Mutating a nanobody against a Hyphomicrobiales toxin

The target was a toxin from Hyphomicrobiales, possibly a single domain of it: MDIRWSDEKNDLLKLKFGFGFERIIIALSDGKLLSDRHHVNEERYPHQRQLIIEIEAYAFVVPYVETEDGIFLKTFFPSRKATRDYLKGEAP

The starting binder was this nanobody, numbered sequentially rather than by an antibody scheme: QVQLQESGGGLVQAGGSLRLSCAVSGITFSDSVLYWYRQAPGKQRELVAIIFISGGALYADSAKGRFTISRDNTKNTVYLQMDNLKPEDTAVYYCNALFRLRRYWGQGTQVTVSS

Co-folded model of the target and the binder:
């Protein structure tokens, strides 16, 4: 019943982007979730889904998996394609 | 037409419990992310809980340990179980659904917690 992540991954993301998964939680709380979709490569990753999150007018892709008690966030990255598809146009 | 219809609000004494329901029609419920928000008089609307398509949940700090969001995809209904209620929980509670980039809101249900 909660959202979790690897502390080691979070530290790496903080070094790379200046923020970690905590910023994703803030965006979720602020109504910035754009989509909860299947992973684009369903064949290779059939159990993974992706949250598409708006942060400062840019879309971030947040791969996650379902756990017994909630969800586990694997990573996040900005996406020009998701920004185009979800913020500047209509998703299919 | 998309409709979100909340029910289950009312007056309850501090320490009591309520279960809110939100019946959803006009969209594919199983493909929707569901939310509960609340708004107290004179305050901005705030998130209470989210339940994702996978069934995982996120709670605001004020709700953790006391509130439980759940969904029943066979009844197209999202629930908020609220336990150990406090006067600070007094607010209008709103159901919200995210489906295909659109957000749909219910009318709200009043929850009043007396001391």
């Amino acid at each position: 019943m909660d959202i979790r992540w690897s502390d080691e991954k979070n530290d790496l993301l903080k070094l790379k982007f200046g923020f970690g998964f905590e910023r994703i939680i803030i965006a979720l709380s602020d109504g910035k979730l754009l989509s909860d979709r299947h992973h684009v490569n369903e064949e290779r990753y059939p159990h993974q889904r992706q949250l598409i999150i708006e942060i400062e007018a840019y879309a971030f892709v947040v791969p996650y998996v379902e756990t017994e008690d909630g969800i586990f966030l694997k990573t996040f990255f900005p996406s020009r394609k998701a920004t185009r598809d979800y913020l500047k146009g209509e998703a299919p | 037409q998309v409709q979100l219809q909340e029910s289950g609000g009312g007056l309850v004494q501090a320490g009591g419990s309520l279960r809110l329901s939100c019946a959803v029609s006009g969209i594919t419920f199983s493909d929707s992310v569901l939310y509960w928000y609340r708004q107290a008089p004179g305050k901005q609307r705030e998130l209470v809980a989210i339940i994702f398509i996978s069934g995982g949940a996120l709670y605001a700090d004020s709700a953790k340990g006391r509130f439980t969001i759940s969904r029943d995809n066979t009844k197209n209904t999202v629930y908020l179980q609220m336990d150990n209620l406090k006067p600070e929980d007094t607010a209008v509670y709103y159901c919200n659904a995210l489906f295909r980039l659109r957000r749909y809101w219910g009318q709200g249900t009043q929850v009043t917690v007396s001391s």

Every structure and outcome described here was computed, and none was checked by experiment.

The first mutant combined I50→S in the binder's CDR2 loop with L98→I in CDR3. I50 had rested against target L28, and L98 against target L33 and L34. With both mutations applied, predicted binding was greatly reduced. The mutant could not be placed reliably on the target, so its contacts were unknown. Serine probably removed a hydrophobic contact, and isoleucine, which branches closer to the backbone than leucine, may have fitted poorly, but the effects could not be separated. The starting design remained the template, the best design so far and the one to be mutated next.

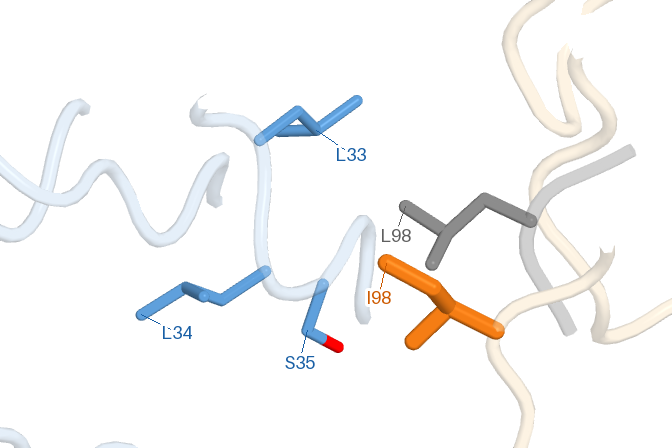
L98→I beside target L33, L34 and S35, with the old side chain in gray, the new one in orange and target residues in blue. The close-ups each come from a single predicted structure, whose polar contacts are dashed; a bond that most other predictions lack is treated as absent in the text.

Next came Y59→M in CDR2, where the tyrosine had only grazed target M1. Grafting it onto the template improved the binder's modelled grip on the target. The methionine made no consistent contact with the toxin, so the contacts did not explain the gain. Y59→M was carried forward.

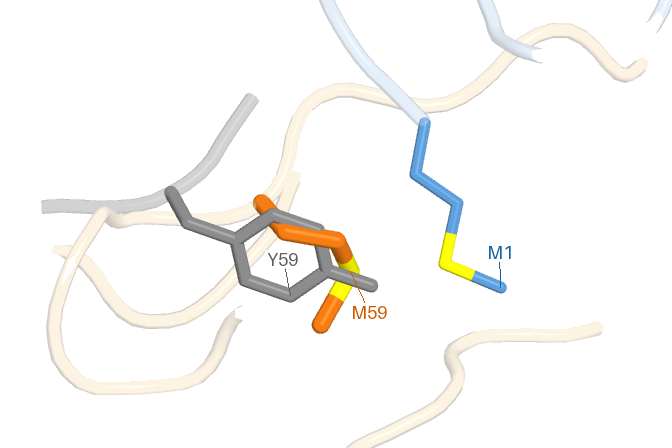
Y59→M near target M1.

The CDR2 mutations F52→L and I53→F were tried together. F52 had lain against target L28, L51 and I71, while I53 had touched target D36 and R49 and formed a backbone hydrogen bond to D36. For this variant, the interface was predicted to bind far worse, and no dependable bound arrangement emerged. Leucine may have been too small to replace the ring at 52, or phenylalanine too bulky at 53. Neither mutation was kept.

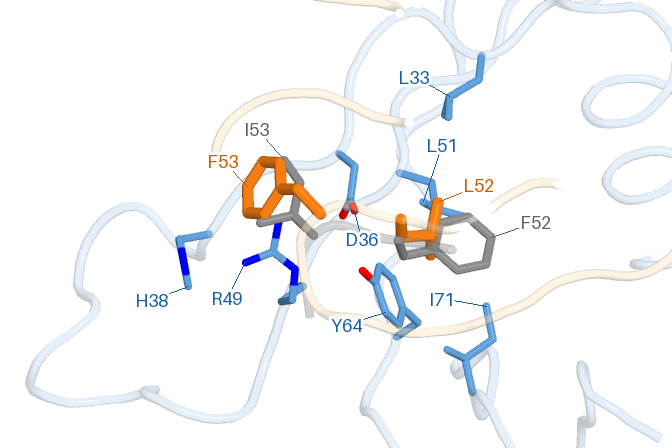
F52→L and I53→F among target L33, D36, H38, R49, L51, Y64 and I71.

Another CDR2 mutant paired S54→N with L58→K. S54 had sat against target Y64 and E66, and L58 against target I3 and L28. This variant of the binder lost much of its predicted affinity, and its position on the toxin became uncertain. A charged lysine beside hydrophobic side chains was a plausible cause, although the larger asparagine could also have contributed. The template stayed as it was.

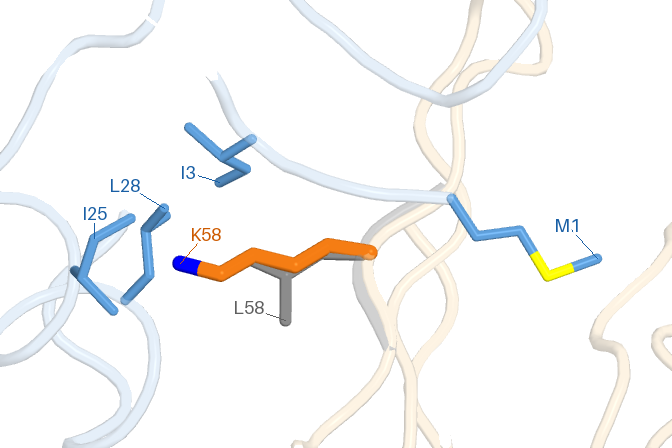
L58→K, overlaid on the template's pose, with target M1, I3, I25 and L28.

In CDR1, Y35→F removed the hydroxyl from a ring that had brushed target L28 and L33. With it applied, computed binding was enhanced. F35 still lay in light contact with target L33 and found no new partner. Losing a polar group, which is costly to shield from water, may have suited these leucines, though such faint contacts were thin evidence. Y35→F joined Y59→M in the template.

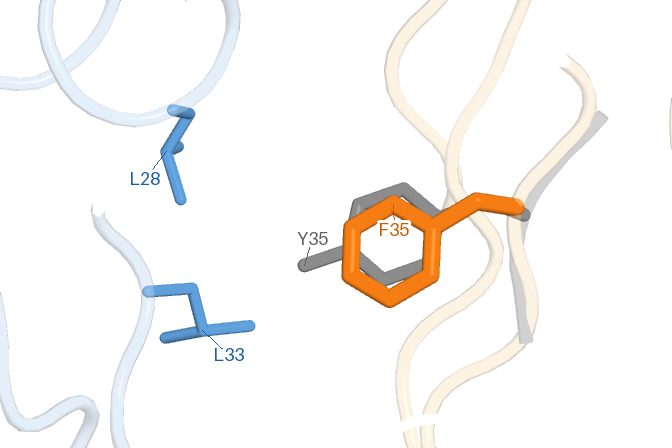
Y35→F beside target L28 and L33.

F52→S put a small polar residue in place of the CDR2 ring, which in this template nestled among target I3, L28, L33, L51 and I71. Grafting it onto the template sharply loosened the predicted grip, leaving no trustworthy model of the complex. Because this mutation came alone, the loss could be assigned to position 52. Serine presumably left the target's hydrophobic pocket unfilled, and F52 was retained.

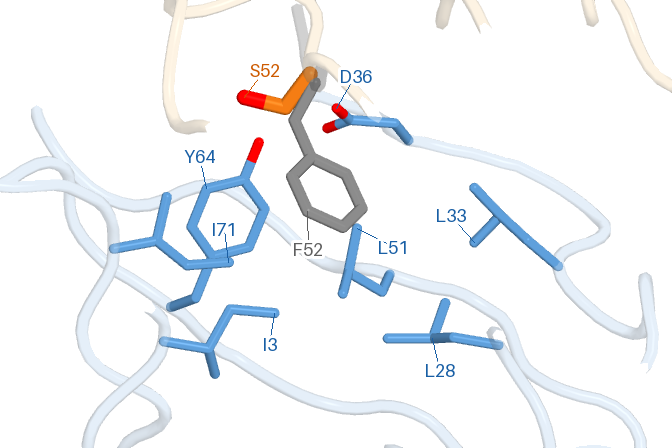
F52→S, overlaid on the template's pose, with target I3, L28, L33, D36, L51, Y64 and I71.

F52→R offered the same hydrophobic residues a long, positively charged side chain. For this variant, the modelled interface bound far worse. Again the binder had no well-defined placement. Bulk alone seemed insufficient, probably because burying a charge among leucines and isoleucines strips away its water and gives little in return. The mutation was dropped.

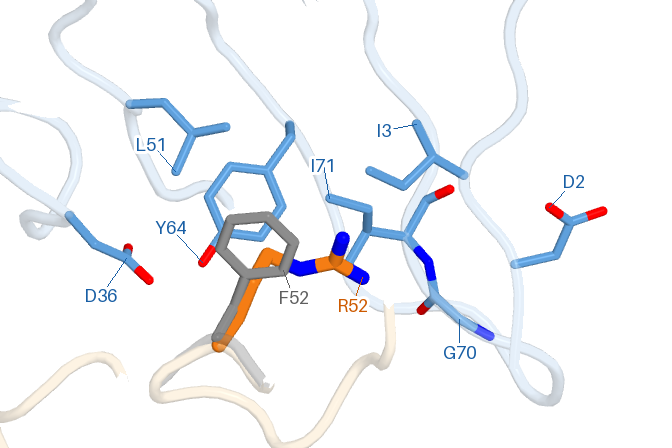
F52→R, overlaid on the template's pose, with target D2, I3, D36, L51, Y64, G70 and I71.

G56→Q added a side chain to CDR2 where glycine had only skimmed target G70 and I71. The variant lost a great deal of computed affinity. Yet Q56 lay against both residues and hydrogen-bonded to the backbone of target G70, and binder S54 gained a hydrogen bond to target E66. Meanwhile, binder F52 lost contact with target I3, and S54 with target Y64. The glutamine may have shifted the loop, or disfavored a backbone shape that glycine allows, at a cost the new bonds did not repay. G56 stayed.

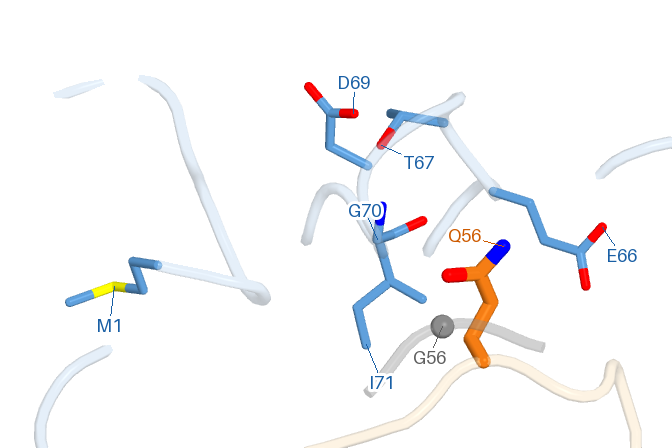
G56→Q with target M1, E66, T67, D69, G70 and I71.

The next mutant carried F52→V and S54→T in CDR2. F52 had filled the hydrophobic pocket, and S54 had met target Y64 and E66. With the pair applied, binding was expected to be much reduced. V52 reached only target I71, and T54 kept target E66 but lost Y64. Valine was likely too short to span the pocket, though threonine's share of the loss was unknown. Both were discarded.

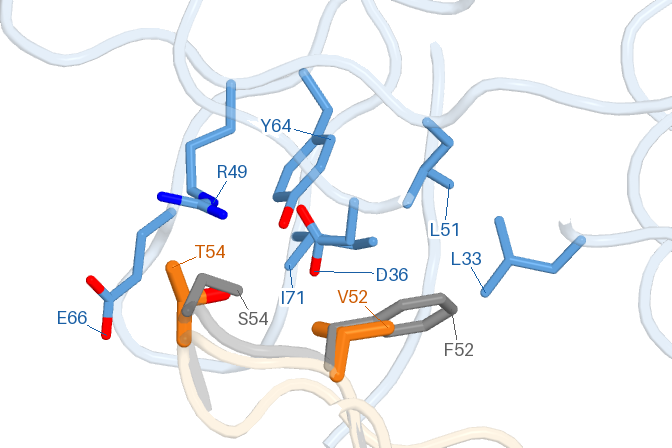
F52→V and S54→T with target L33, D36, R49, L51, Y64, E66 and I71.

V33→P in CDR1 was combined with G55→V in CDR2. Binder V33 had leaned on target L33 and D36, whereas G55 had no lasting contact. Grafting these onto the template greatly weakened its modelled grip. P33 kept the valine's partners, V55 lightly brushed target E66, T67 and G70, and binder S54 parted from target Y64. These modest changes hardly explained so large a loss. Adding proline and removing glycine both restrict the backbone, so either might have strained its loop. The template was unchanged.

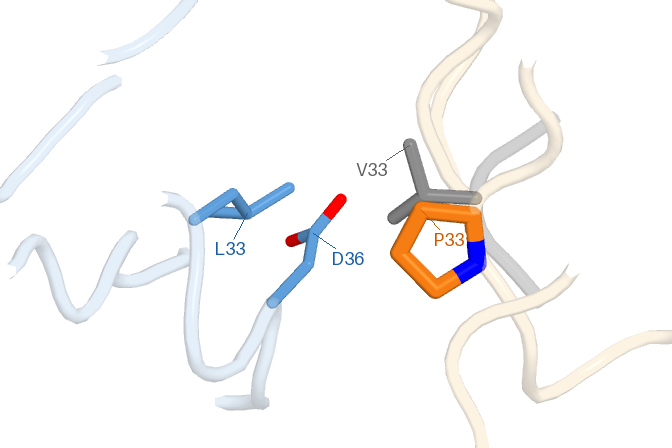
V33→P beside target L33 and D36.

L58→R replaced a CDR2 leucine that by now rested on target I3 and I25. For this variant, the interface was computed to bind far worse. R58 still touched target I3 and formed a hydrogen bond to target S29, but no longer met I25. Elsewhere, binder framework residue K64 gained a salt bridge to target D2. The polar gains apparently failed to offset placing a charge on a hydrophobic surface, a reading consistent with the earlier mutant containing L58→K. Arginine was not adopted.

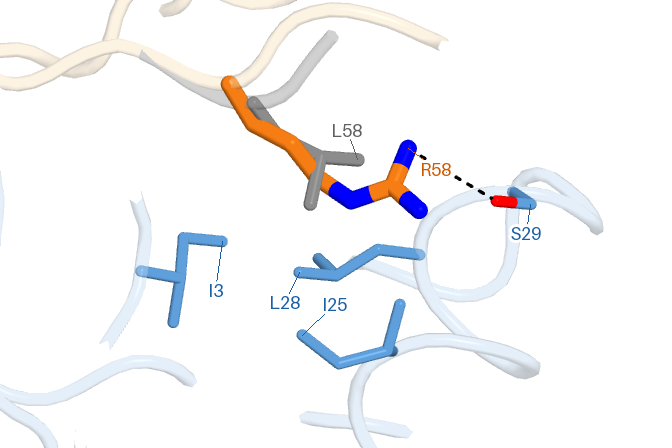
L58→R with target I3, I25, L28 and S29.

L98→V shortened the CDR3 side chain that lay against target L33 and L34. The variant lost predicted affinity, though less severely than the earlier unsuccessful mutants. V98 scarcely reached either leucine, while binder F35 settled more firmly against target L33. Leucine's reach and shape probably mattered here, which would also fit the result with L98→I in the first mutant. L98 was retained.

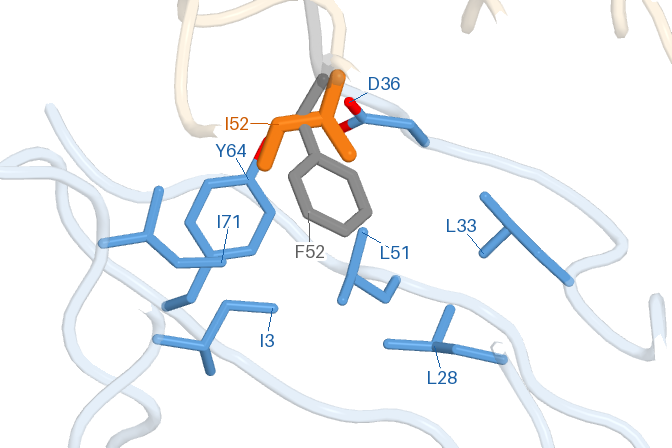
L98→V beside target L33, L34 and S35.

L58→Y in CDR2 came together with L101→V in CDR3. L58 had contacted target I3 and I25, and L101 had contacted target Y86. With both applied, predicted binding was greatly enhanced. Y58 lay against target I3, and V101 kept the contact with Y86. In the binder's framework, K64 formed a salt bridge to target D2 and T68 met target M1, while binder F52 lost target L28 and S54 lost target E66. The binder may have settled more favorably against the toxin's N-terminus. The salt bridge alone was an unlikely explanation, since it had also appeared with L58→R. Neither mutation could be credited separately, and both entered the template.

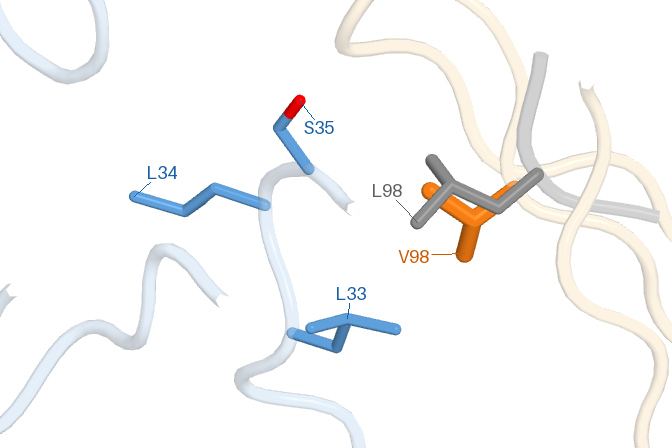
L98→V beside target L33, L34 and S35.



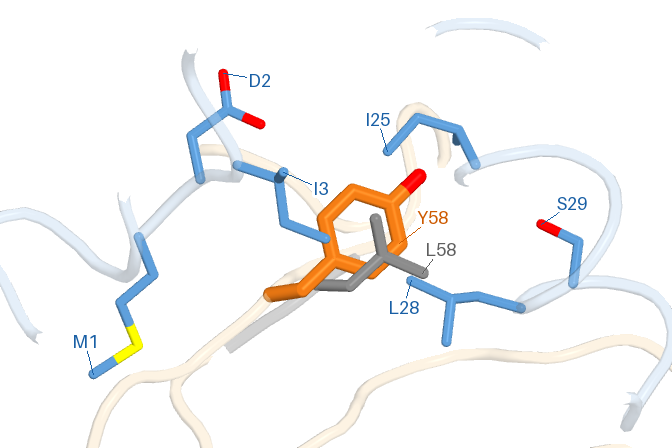
L58→Y with target M1, D2, I3, I25, L28 and S29.

Y58→I then exchanged the new CDR2 ring, which rested on target I3, for a branched aliphatic side chain. Grafting it onto the template loosened the computed grip considerably. I58 touched target D2 and I71 instead. The backbone-to-backbone hydrogen bond between binder A57 and target D2 disappeared, as did the contact of binder T68 with target M1. This suggested that hydrophobicity was not enough at 58, and that tyrosine's shape helped align the binder with the target's N-terminus. Y58 stayed.

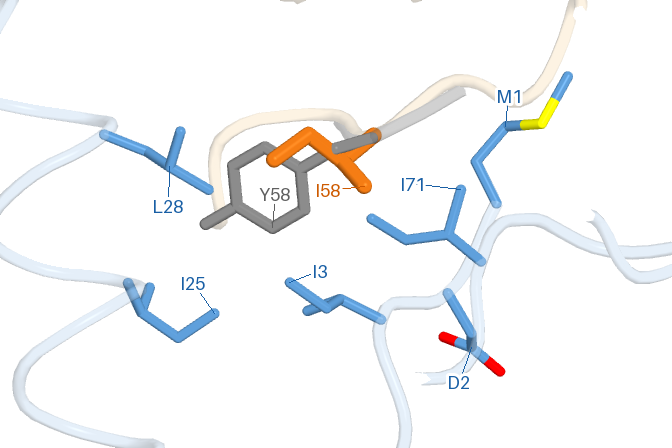
Y58→I with target M1, D2, I3, I25, L28 and I71.

I50→L and I53→W were paired in CDR2. I50 had contacted target L28, and I53 had lain against target D36 and R49, with its backbone hydrogen bond to D36. This variant lost much of its expected affinity and could not be positioned with any certainty. As with I53→F, a large ring may have crowded the site, but each aromatic substitution came with a second mutation, so the cause remained open. Neither change was kept.

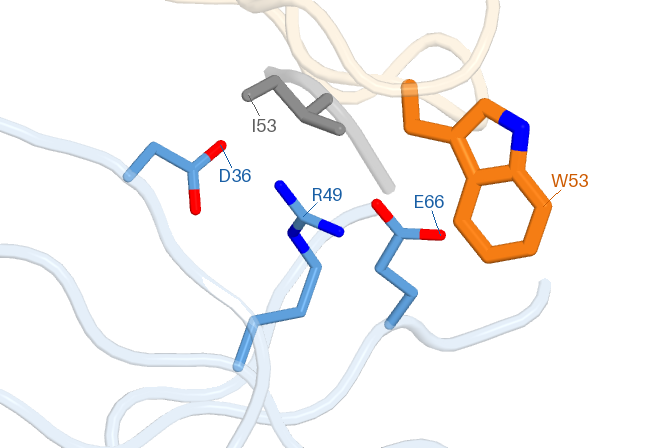
I53→W with target D36, R49 and E66.

The best design overall carried Y35→F, L58→Y, Y59→M and L101→V, and was predicted to bind far better than the start through a confidently modelled interface: QVQLQESGGGLVQAGGSLRLSCAVSGITFSDSVLFWYRQAPGKQRELVAIIFISGGAYMADSAKGRFTISRDNTKNTVYLQMDNLKPEDTAVYYCNALFRVRRYWGQGTQVTVSS

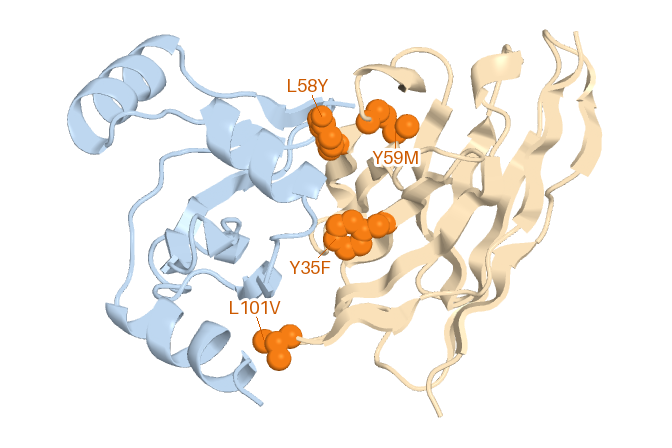
The whole final complex, with the target in pale blue, the binder in pale orange and the side chains that differ from the start as orange spheres.

Against this toxin, the predictions favored an interface carried mainly by CDR2. Binder position 52 did best with phenylalanine, which ended among target I3, L33, L51 and I71; every mutant with a polar, charged or aliphatic replacement fared far worse. Position 58 favored tyrosine against target I3, while binder A57, M59, K64 and T68 engaged target M1 and D2. Around this core, the favored binder had I50 on target L28, V33 and F35 on target L33, the full reach of L98 on target L33 and L34, and V101 on target Y86. It also kept I53, with its backbone hydrogen bond to target D36, and a small S54 beside target Y64.

The predictions argued against positive charge at binder positions 52 and 58, isoleucine at 58, a shorter side chain at 98 and glutamine in place of G56. On the weaker evidence of paired mutations, they also discouraged large rings at 53 and changes to V33, I50, S54 or G55. Added hydrogen bonds or a salt bridge did not by themselves improve predicted binding, which appeared to depend more on well-fitted hydrophobic side chains and an undisturbed CDR2 loop.